# Shaping a minibinder for TraD

Target, conjugal transfer protein TraD from Agrobacterium fabrum: MAKSMTSNARKKDTREKIELGGLIVKAGLRYEKRALLLGLLVDGGRRLKGDEEERSRLTAIGAEAFGHDDE

Starting binder, 80 residues: ELKKIVKEAKKLVKEMKAAGMDEFTADILNDIADGVEDDAKDAKENLELAQKILGPPGKKVRKLLARFARLINRADRLSS

The predicted pose of the binder on its target:
């Protein structure tokens, strides 16, 4: 029945929103306008294409932010 | 019974938005309330996860969020 599939899709969507929201909060951007948040991601994604150095740089920044949770 | 809880929970989200809660968090809380009739235990678990990951609410919305949480907990108990 489609009801079970719809229920699972809702549960997955909610958890994904929470997890992505957590990244926004950790970045200090919780109260920024949605258009700005999307613009940052689109611009960043464009800069990542074919640029392994930029990808590594941003990954290191993110890893540092995650590491502070232990403190 | 659960419909009354969902209606009140969504009212609290509107009140929290008026008190300065960000639209992103408000959207998540609405989704949690919308899921109560389908699976109240899952809604409670999602609320707990949201509080852990998004961190403590601002002081202006703290009491309203506590009321929201009590509604979700009540729905879970009614569904048990």
């Amino acid at each position: 029945m489609a009801k079970s599939m719809t229920s699972n899709a809702r549960k997955k969507d909610t958890r994904e929103k929470i997890e992505l929201g957590g990244l926004i909060v950790k970045a200090g951007l919780r109260y920024e306008k949605r258009a700005l948040l999307l613009g940052l991601l689109v611009d960043g994604g464009r800069r990542l294409k074919g640029d392994e150095e930029e990808r590594s740089r941003l990954t290191a920044i993110g890893a540092e932010a995650f590491g502070h949770d232990d403190e | 019974e659960l419909k009354k809880i969902v209606k009140e929970a969504k009212k609290l989200v509107k009140e929290m938005k008026a008190a300065g809660m960000d639209e992103f968090t408000a959207d998540i809380l609405n989704d949690i309330a919308d899921g109560v009739e389908d699976d109240a235990k899952d809604a409670k678990e999602n609320l707990e996860l949201a509080q852990k990951i998004l961190g403590p609410p601002g002081k202006k919305v703290r009491k309203l969020l506590a009321r929201f949480a009590r509604l979700i907990n009540r729905a879970d108990r009614l569904s048990s």

The site is largely helical. The target's Ile18, Gly21, Gly22, Ile24 and Val25 form a nonpolar patch, flanked by positively charged Arg10, Lys11, Arg15, Lys17, Arg30 and Arg34. The binder meets it with helices 2 and 3 and nearby loops. All structures and binding changes here are computed, not measured.

## 1. V6K, F24D, I28D

Q: In which direction, if any, does this mutant move predicted binding?

A: Sharply downward, with no reliable pose. The binder's Phe24 originally rests on target Gly21 and Ile24, and its Ile28 on target Lys17 and Ile18, while its Val6 has no stable contact. Aspartates probably suit these nonpolar contacts poorly, though no substitution is isolated.

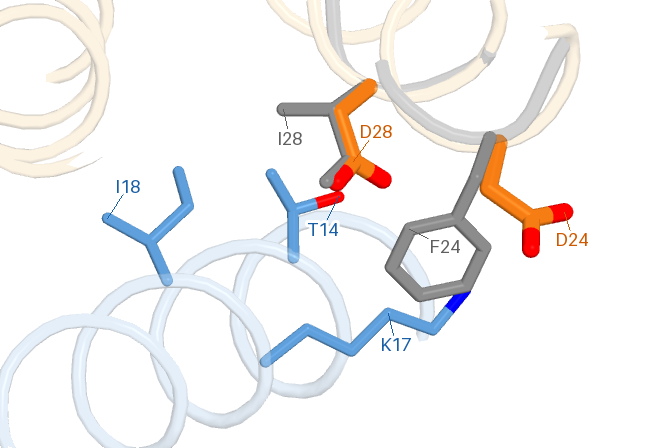
I28D and F24D near target Thr14, Lys17 and Ile18, with the old binder overlaid on the new pose (old side chains gray, new orange, target blue). Throughout, dashed lines are the polar contacts of just the one model drawn; only those that persist from model to model count as bonds in the text.

## 2. D42S, N46L, I53L

Q: How do these substitutions rate for binding?

A: Beneficial, the model predicts. On binder helix 3, Leu46 reaches target Thr14, Arg15 and Ile18, where asparagine reached only Thr14. Binder Leu53 adds target Glu19. Broader packing may outweigh the salt bridge to target Arg15 that D42S removes. This mutant becomes the current lead.

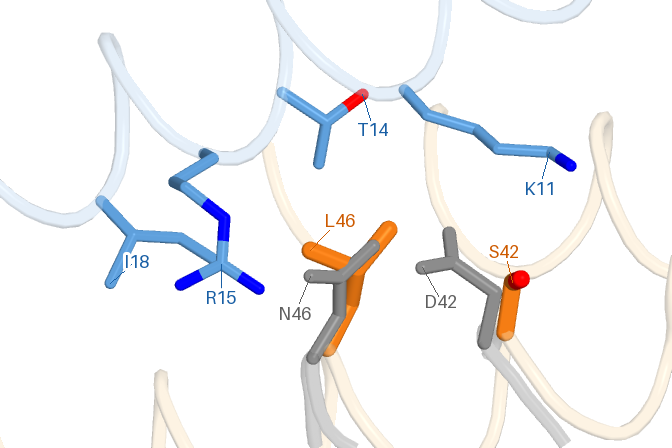
N46L and D42S with target Lys11, Thr14, Arg15 and Ile18.

## 3. L54F, L64I, L65A

Q: Is this trio good or bad news for predicted binding?

A: Probably bad, so the lead stays. Binder Phe54 spreads over target Ile18, Gly21, Gly22 and Val25 but loses leucine's backbone hydrogen bond to target Arg30. The other two substitutions, in helix 4, make no lasting target contact and might affect the binder's own packing.

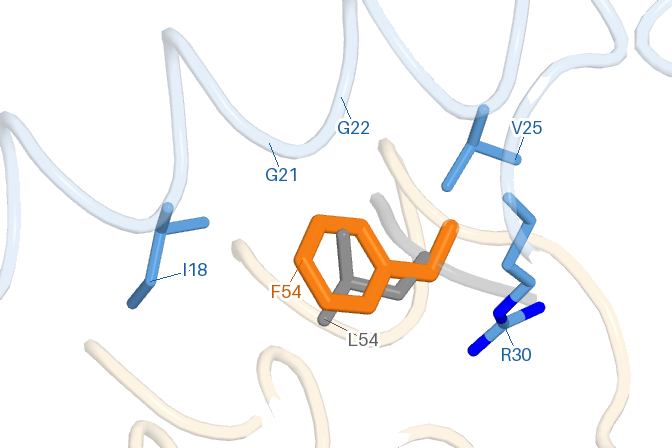
L54F with target Ile18, Gly21, Gly22, Val25 and Arg30.

## 4. P57E

Q: Does P57E make a better binder?

A: No, it is predicted to be about the same and is not kept. In the binder loop, Glu57 hydrogen-bonds to target Tyr31, where proline had no steady partner. Binder Phe24 meanwhile loses target Ile24 and Val25, perhaps cancelling the gain.

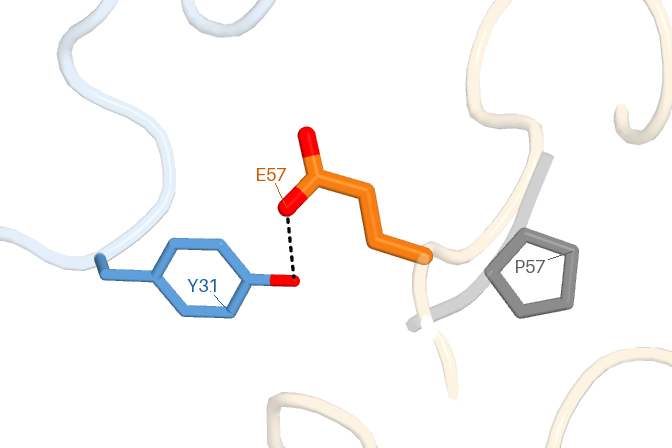
P57E beside target Tyr31.

## 5. I28F, D31H, G55Y

Q: Is this mutant expected to bind less or more avidly than the current lead?

A: Far less avidly, and it cannot be placed confidently. In the lead, Ile28 packs against target Lys17 and Ile18, Asp31 pairs with that lysine, and Gly55 grazes target Arg30. Crowding by the rings or the lost charge could be responsible.

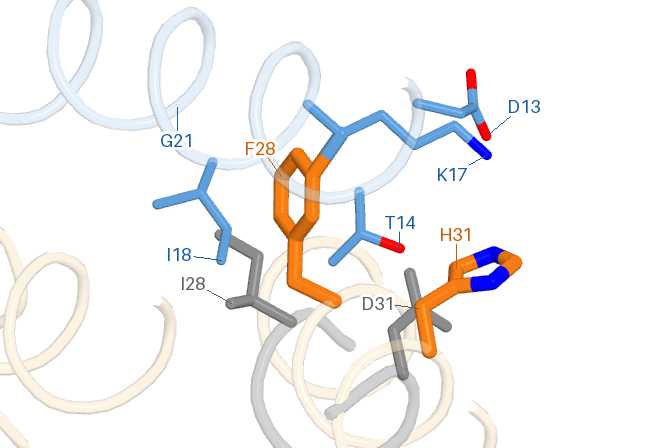
I28F and D31H with target Asp13, Lys17 and Ile18.

## 6. D31W, L46D, L54W

Q: Imagine the current lead with only these substitutions. How would its affinity compare?

A: Predicted affinity is much lower, with no dependable pose. The binder gives up the acid facing target Lys17 and the leucines against target Ile18 and Gly21. Two tryptophans may be too bulky, but the three effects cannot be separated.

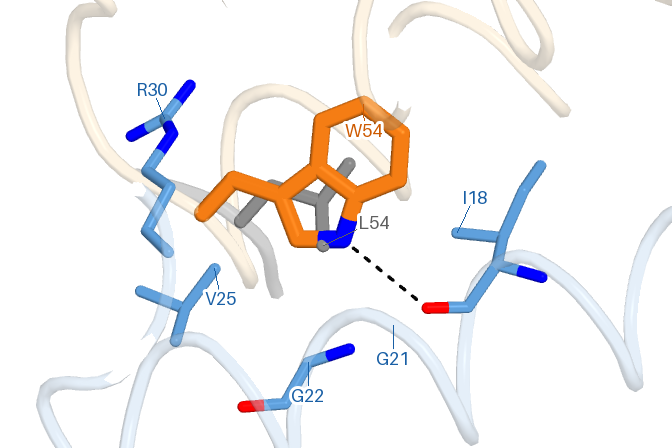
L54W with target Ile18, Gly21, Val25 and Arg30.

## 7. A9L, F24I, L46D

Q: Which way, if either, does predicted binding shift with this set?

A: Upward, and the current lead takes all three. Binder Asp46 keeps leucine's contacts with target Thr14 and Ile18 and turns packing against Arg15 into a salt bridge, a plausible gain on this basic surface. Binder Ile24 touches the target's Ile24 and Leu37, giving up phenylalanine's contacts with Gly21, Val25 and Arg30. Binder Leu9 has no stable target contact.

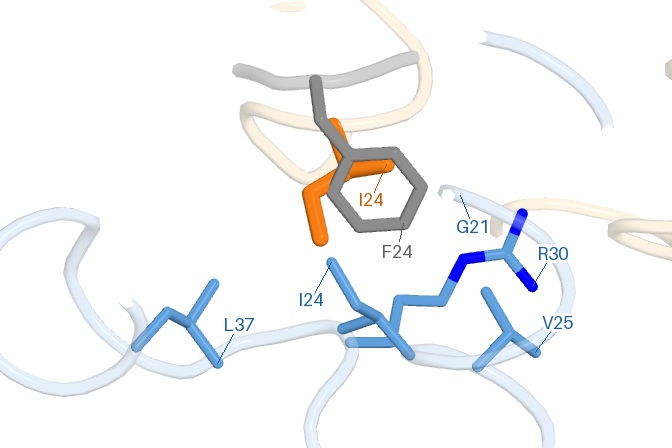
F24I with target Gly21, Ile24, Val25, Arg30 and Leu37.

## 8. D46N

Q: How does D46N rate as a modification?

A: Harmful to predicted binding. Binder Asn46 still lies against target Thr14 and Ile18, but the salt bridge to Arg15 disappears. Since the two side chains are similar in size, charge probably matters here, although contacts elsewhere also shift.

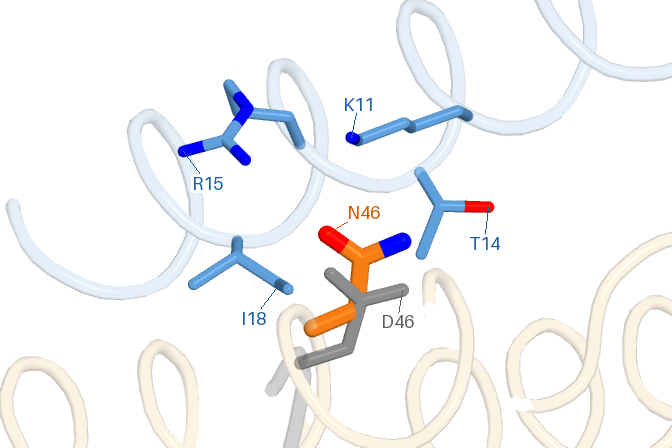
D46N with target Lys11, Thr14, Arg15 and Ile18.

## 9. E1M, A40P, P57N

Q: Does this mutant bring good or bad news for binding?

A: Neutral news in the model, so the lead stays. Binder positions 1 and 40 have no steady target contact before or after. Binder Asn57 hydrogen-bonds to target Tyr31, as the lead's proline does through a backbone bond.

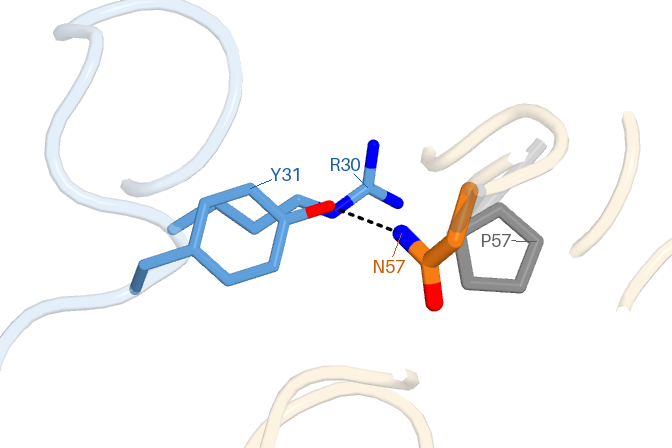
P57N with target Arg30 and Tyr31.

## 10. I24D, I28D, L49F

Q: Do these substitutions make a better binder?

A: No, a far worse one by prediction, without a trustworthy pose. The two helix 2 isoleucines previously covered target Ile24, Leu37, Lys17 and Ile18, and binder Leu49 lay against target Arg15 and Ile18. Burying acids is costly, which may explain the resemblance to mutant 1.

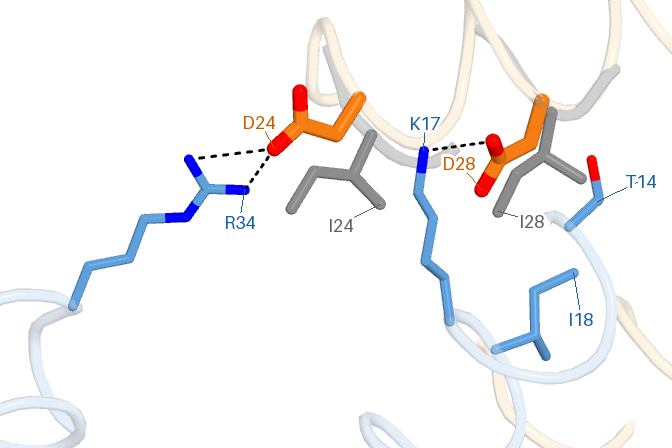
I28D and I24D near target Lys17, Ile18 and Arg34, with the old binder overlaid on the new pose.

## 11. S42K, L54N, G55D

Q: Does this combination bind less or more avidly in the model?

A: About equally avidly, and it is not kept. Binder Lys42 loses serine's contact with target Lys11. Binder Asn54 trades packing on target Val25 for a hydrogen bond to the Ile18 backbone, and binder Asp55 gains a backbone bond to target Arg30. Gains and losses may balance.

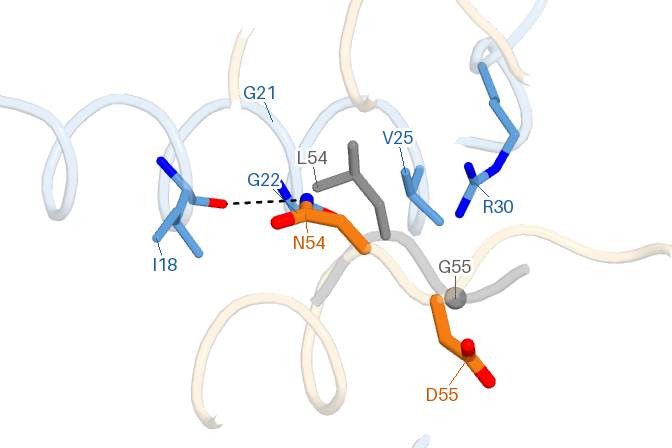
L54N and G55D with target Ile18, Val25 and Arg30.

## 12. S42K, L49F, P57N

Q: Suppose only these substitutions separate a mutant from the current lead. How would affinity compare?

A: Computed affinity is far lower. Binder Phe49 keeps target Arg15 and Ile18 and adds Glu19, but helix 2 loses salt bridges to target Lys17 and Arg34. S42K and P57N each appeared in neutral mutants, so suspicion falls on the larger ring, which may unsettle the fit.

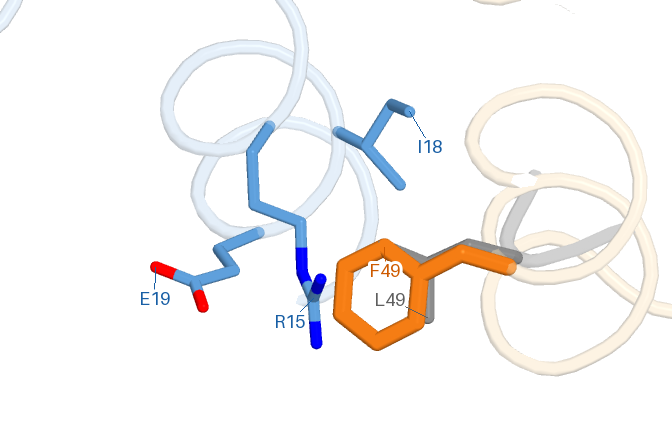
L49F with target Arg15, Ile18 and Glu19.

## 13. I28W, D38G, P57Q

Q: What is the direction of any predicted binding change for this mutant?

A: Steeply downward, with no convincing pose. Tryptophan may not fit where binder Ile28 meets target Lys17 and Ile18. D38G also removes a side chain bonded to target Ser7 and could loosen helix 2, while P57Q alters the loop beside target Tyr31.

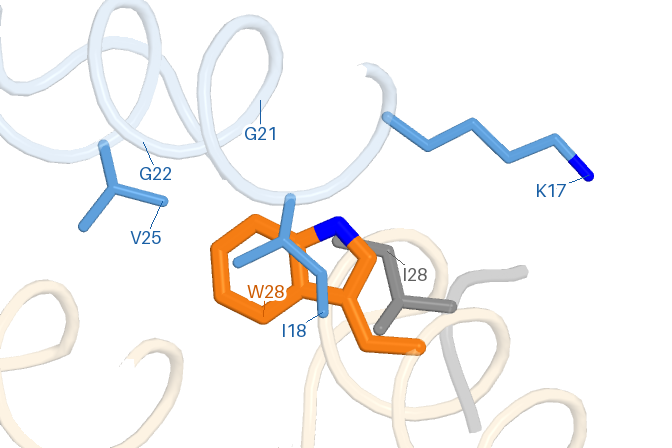
I28W with target Lys17, Ile18 and Gly21.

## 14. I24D

Q: How does I24D rate on its own?

A: Very harmful, the model predicts. Binder Asp24 forms a salt bridge with target Arg34 but abandons the target's Ile24 and Leu37. This single substitution suggests that nonpolar packing here is worth much more than a new charge pair.

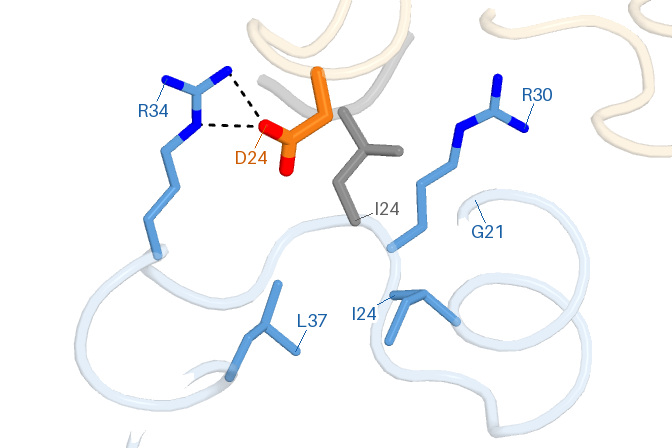
I24D with target Ile24, Arg34 and Leu37.

## 15. I28D, L54N, P57N

Q: Are these substitutions good or bad news?

A: Very bad: predicted binding suffers, and no clear pose emerges. L54N and P57N were each tolerated in other combinations. The likeliest cause is therefore replacing binder Ile28, which covers target Lys17 and Ile18, with a short, charged side chain.

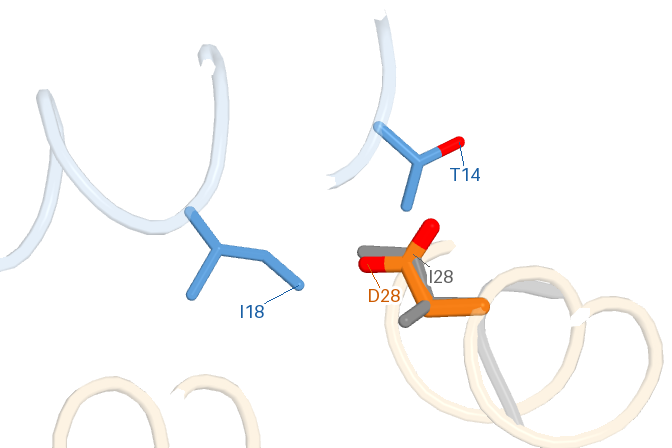
I28D near target Thr14 and Ile18, with the old binder overlaid on the new pose.

## 16. G35S

Q: Does G35S make a better binder?

A: No, a worse one by prediction. Glycine and serine at this helix 2 position both merely brush target Arg10, so local contacts do not explain the result. Elsewhere, binder Glu23 loses its salt bridge to target Arg34, and binder Ser42 leaves target Lys11.

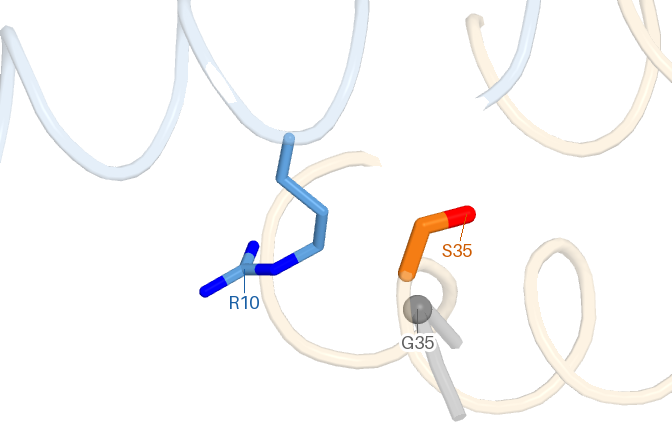
G35S beside target Arg10.

## 17. D22M, D46Q, L54Y

Q: Should we expect this mutant to bind less or more avidly than the current lead?

A: Less avidly, as modelled. Binder Met22 keeps packing against target Arg30 and Tyr31 but cannot form a salt bridge, and binder Gln46 loses the one to target Arg15. Binder Tyr54 adds target Ile18 and Gly21, apparently too little to compensate.

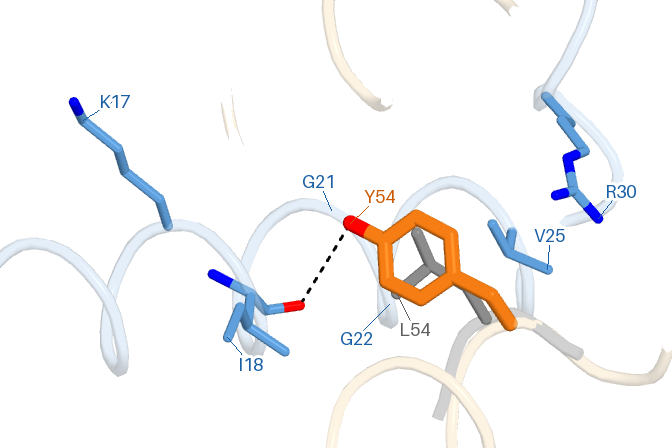
L54Y with target Ile18, Gly21, Val25 and Arg30.

## 18. G55K

Q: Imagine the current lead changed only by G55K. How would its affinity compare?

A: Predicted affinity is higher, and this mutant becomes the current lead. Where glycine grazed target Arg30, binder Lys55 makes a backbone hydrogen bond, and nearby Pro57 now packs against that arginine. The bond also appeared in neutral mutants 4 and 11, so it does not fully explain the gain.

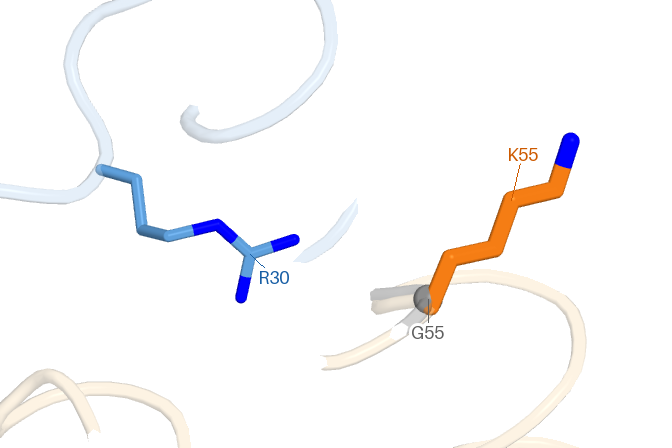
G55K beside target Arg30.

## 19. D31S, L53H, L54E

Q: Which way, if any, do these substitutions move predicted binding?

A: Far downward, leaving no reliable pose. They remove the binder's acid paired with target Lys17 and its leucines against target Glu19 and Gly21. Lost charge pairing and added polarity by the nonpolar patch may both contribute.

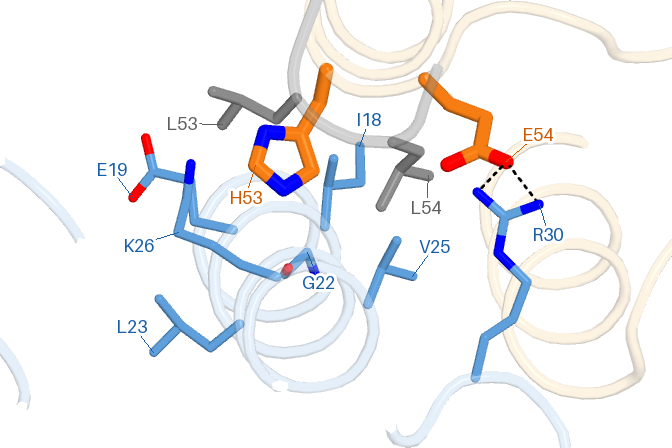
L54E and L53H with target Ile18, Glu19, Val25 and Arg30.

## What TraD wants from a binder

The best design overall is mutant 18: ELKKIVKELKKLVKEMKAAGMDEITADILNDIADGVEDDAKSAKEDLELAQKLLKPPGKKVRKLLARFARLINRADRLSS

It carries A9L, F24I, D42S, N46D (by way of leucine), I53L and G55K. It is predicted to bind far better than the start, with moderate confidence in the modelled interface.

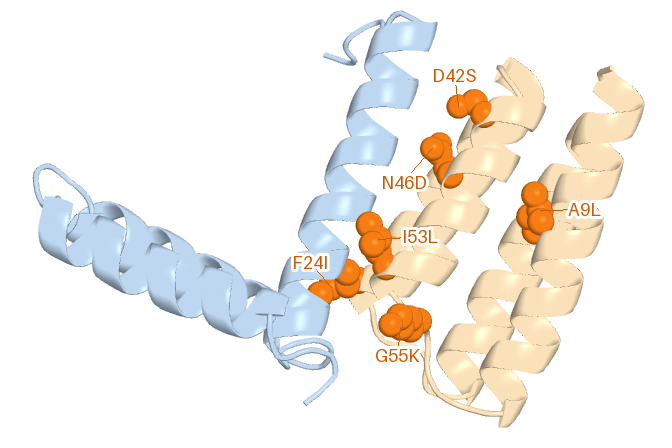
The final complex, with the target pale blue, the binder pale orange and side chains that differ from the start as orange spheres.

The predictions favor medium-sized nonpolar side chains at the center: binder Ile24 against the target's Ile24, and binder Ile28 and Leu49, with small Ala50, around target Ile18. Leucines at binder positions 53 and 54 extend this surface, although 54 accepts asparagine in one combination.

Around that center, they favor acids facing the target's positive charges. Binder Asp22, Asp27, Asp31, Asp38 and Asp39 pair with target Arg30, Arg34, Lys17, Arg10 and Lys11, respectively, though none is tested alone. Single substitutions support binder Lys55, Gly35 and Asp46, even though the Asp46 salt bridge to target Arg15 is absent from the final model.

The predictions argue most directly against aspartate at binder position 24. Evidence from combined substitutions also discourages aspartate or aromatic rings at 28 and phenylalanine at 49, and no mutant with an aromatic ring at 54 improves on its lead.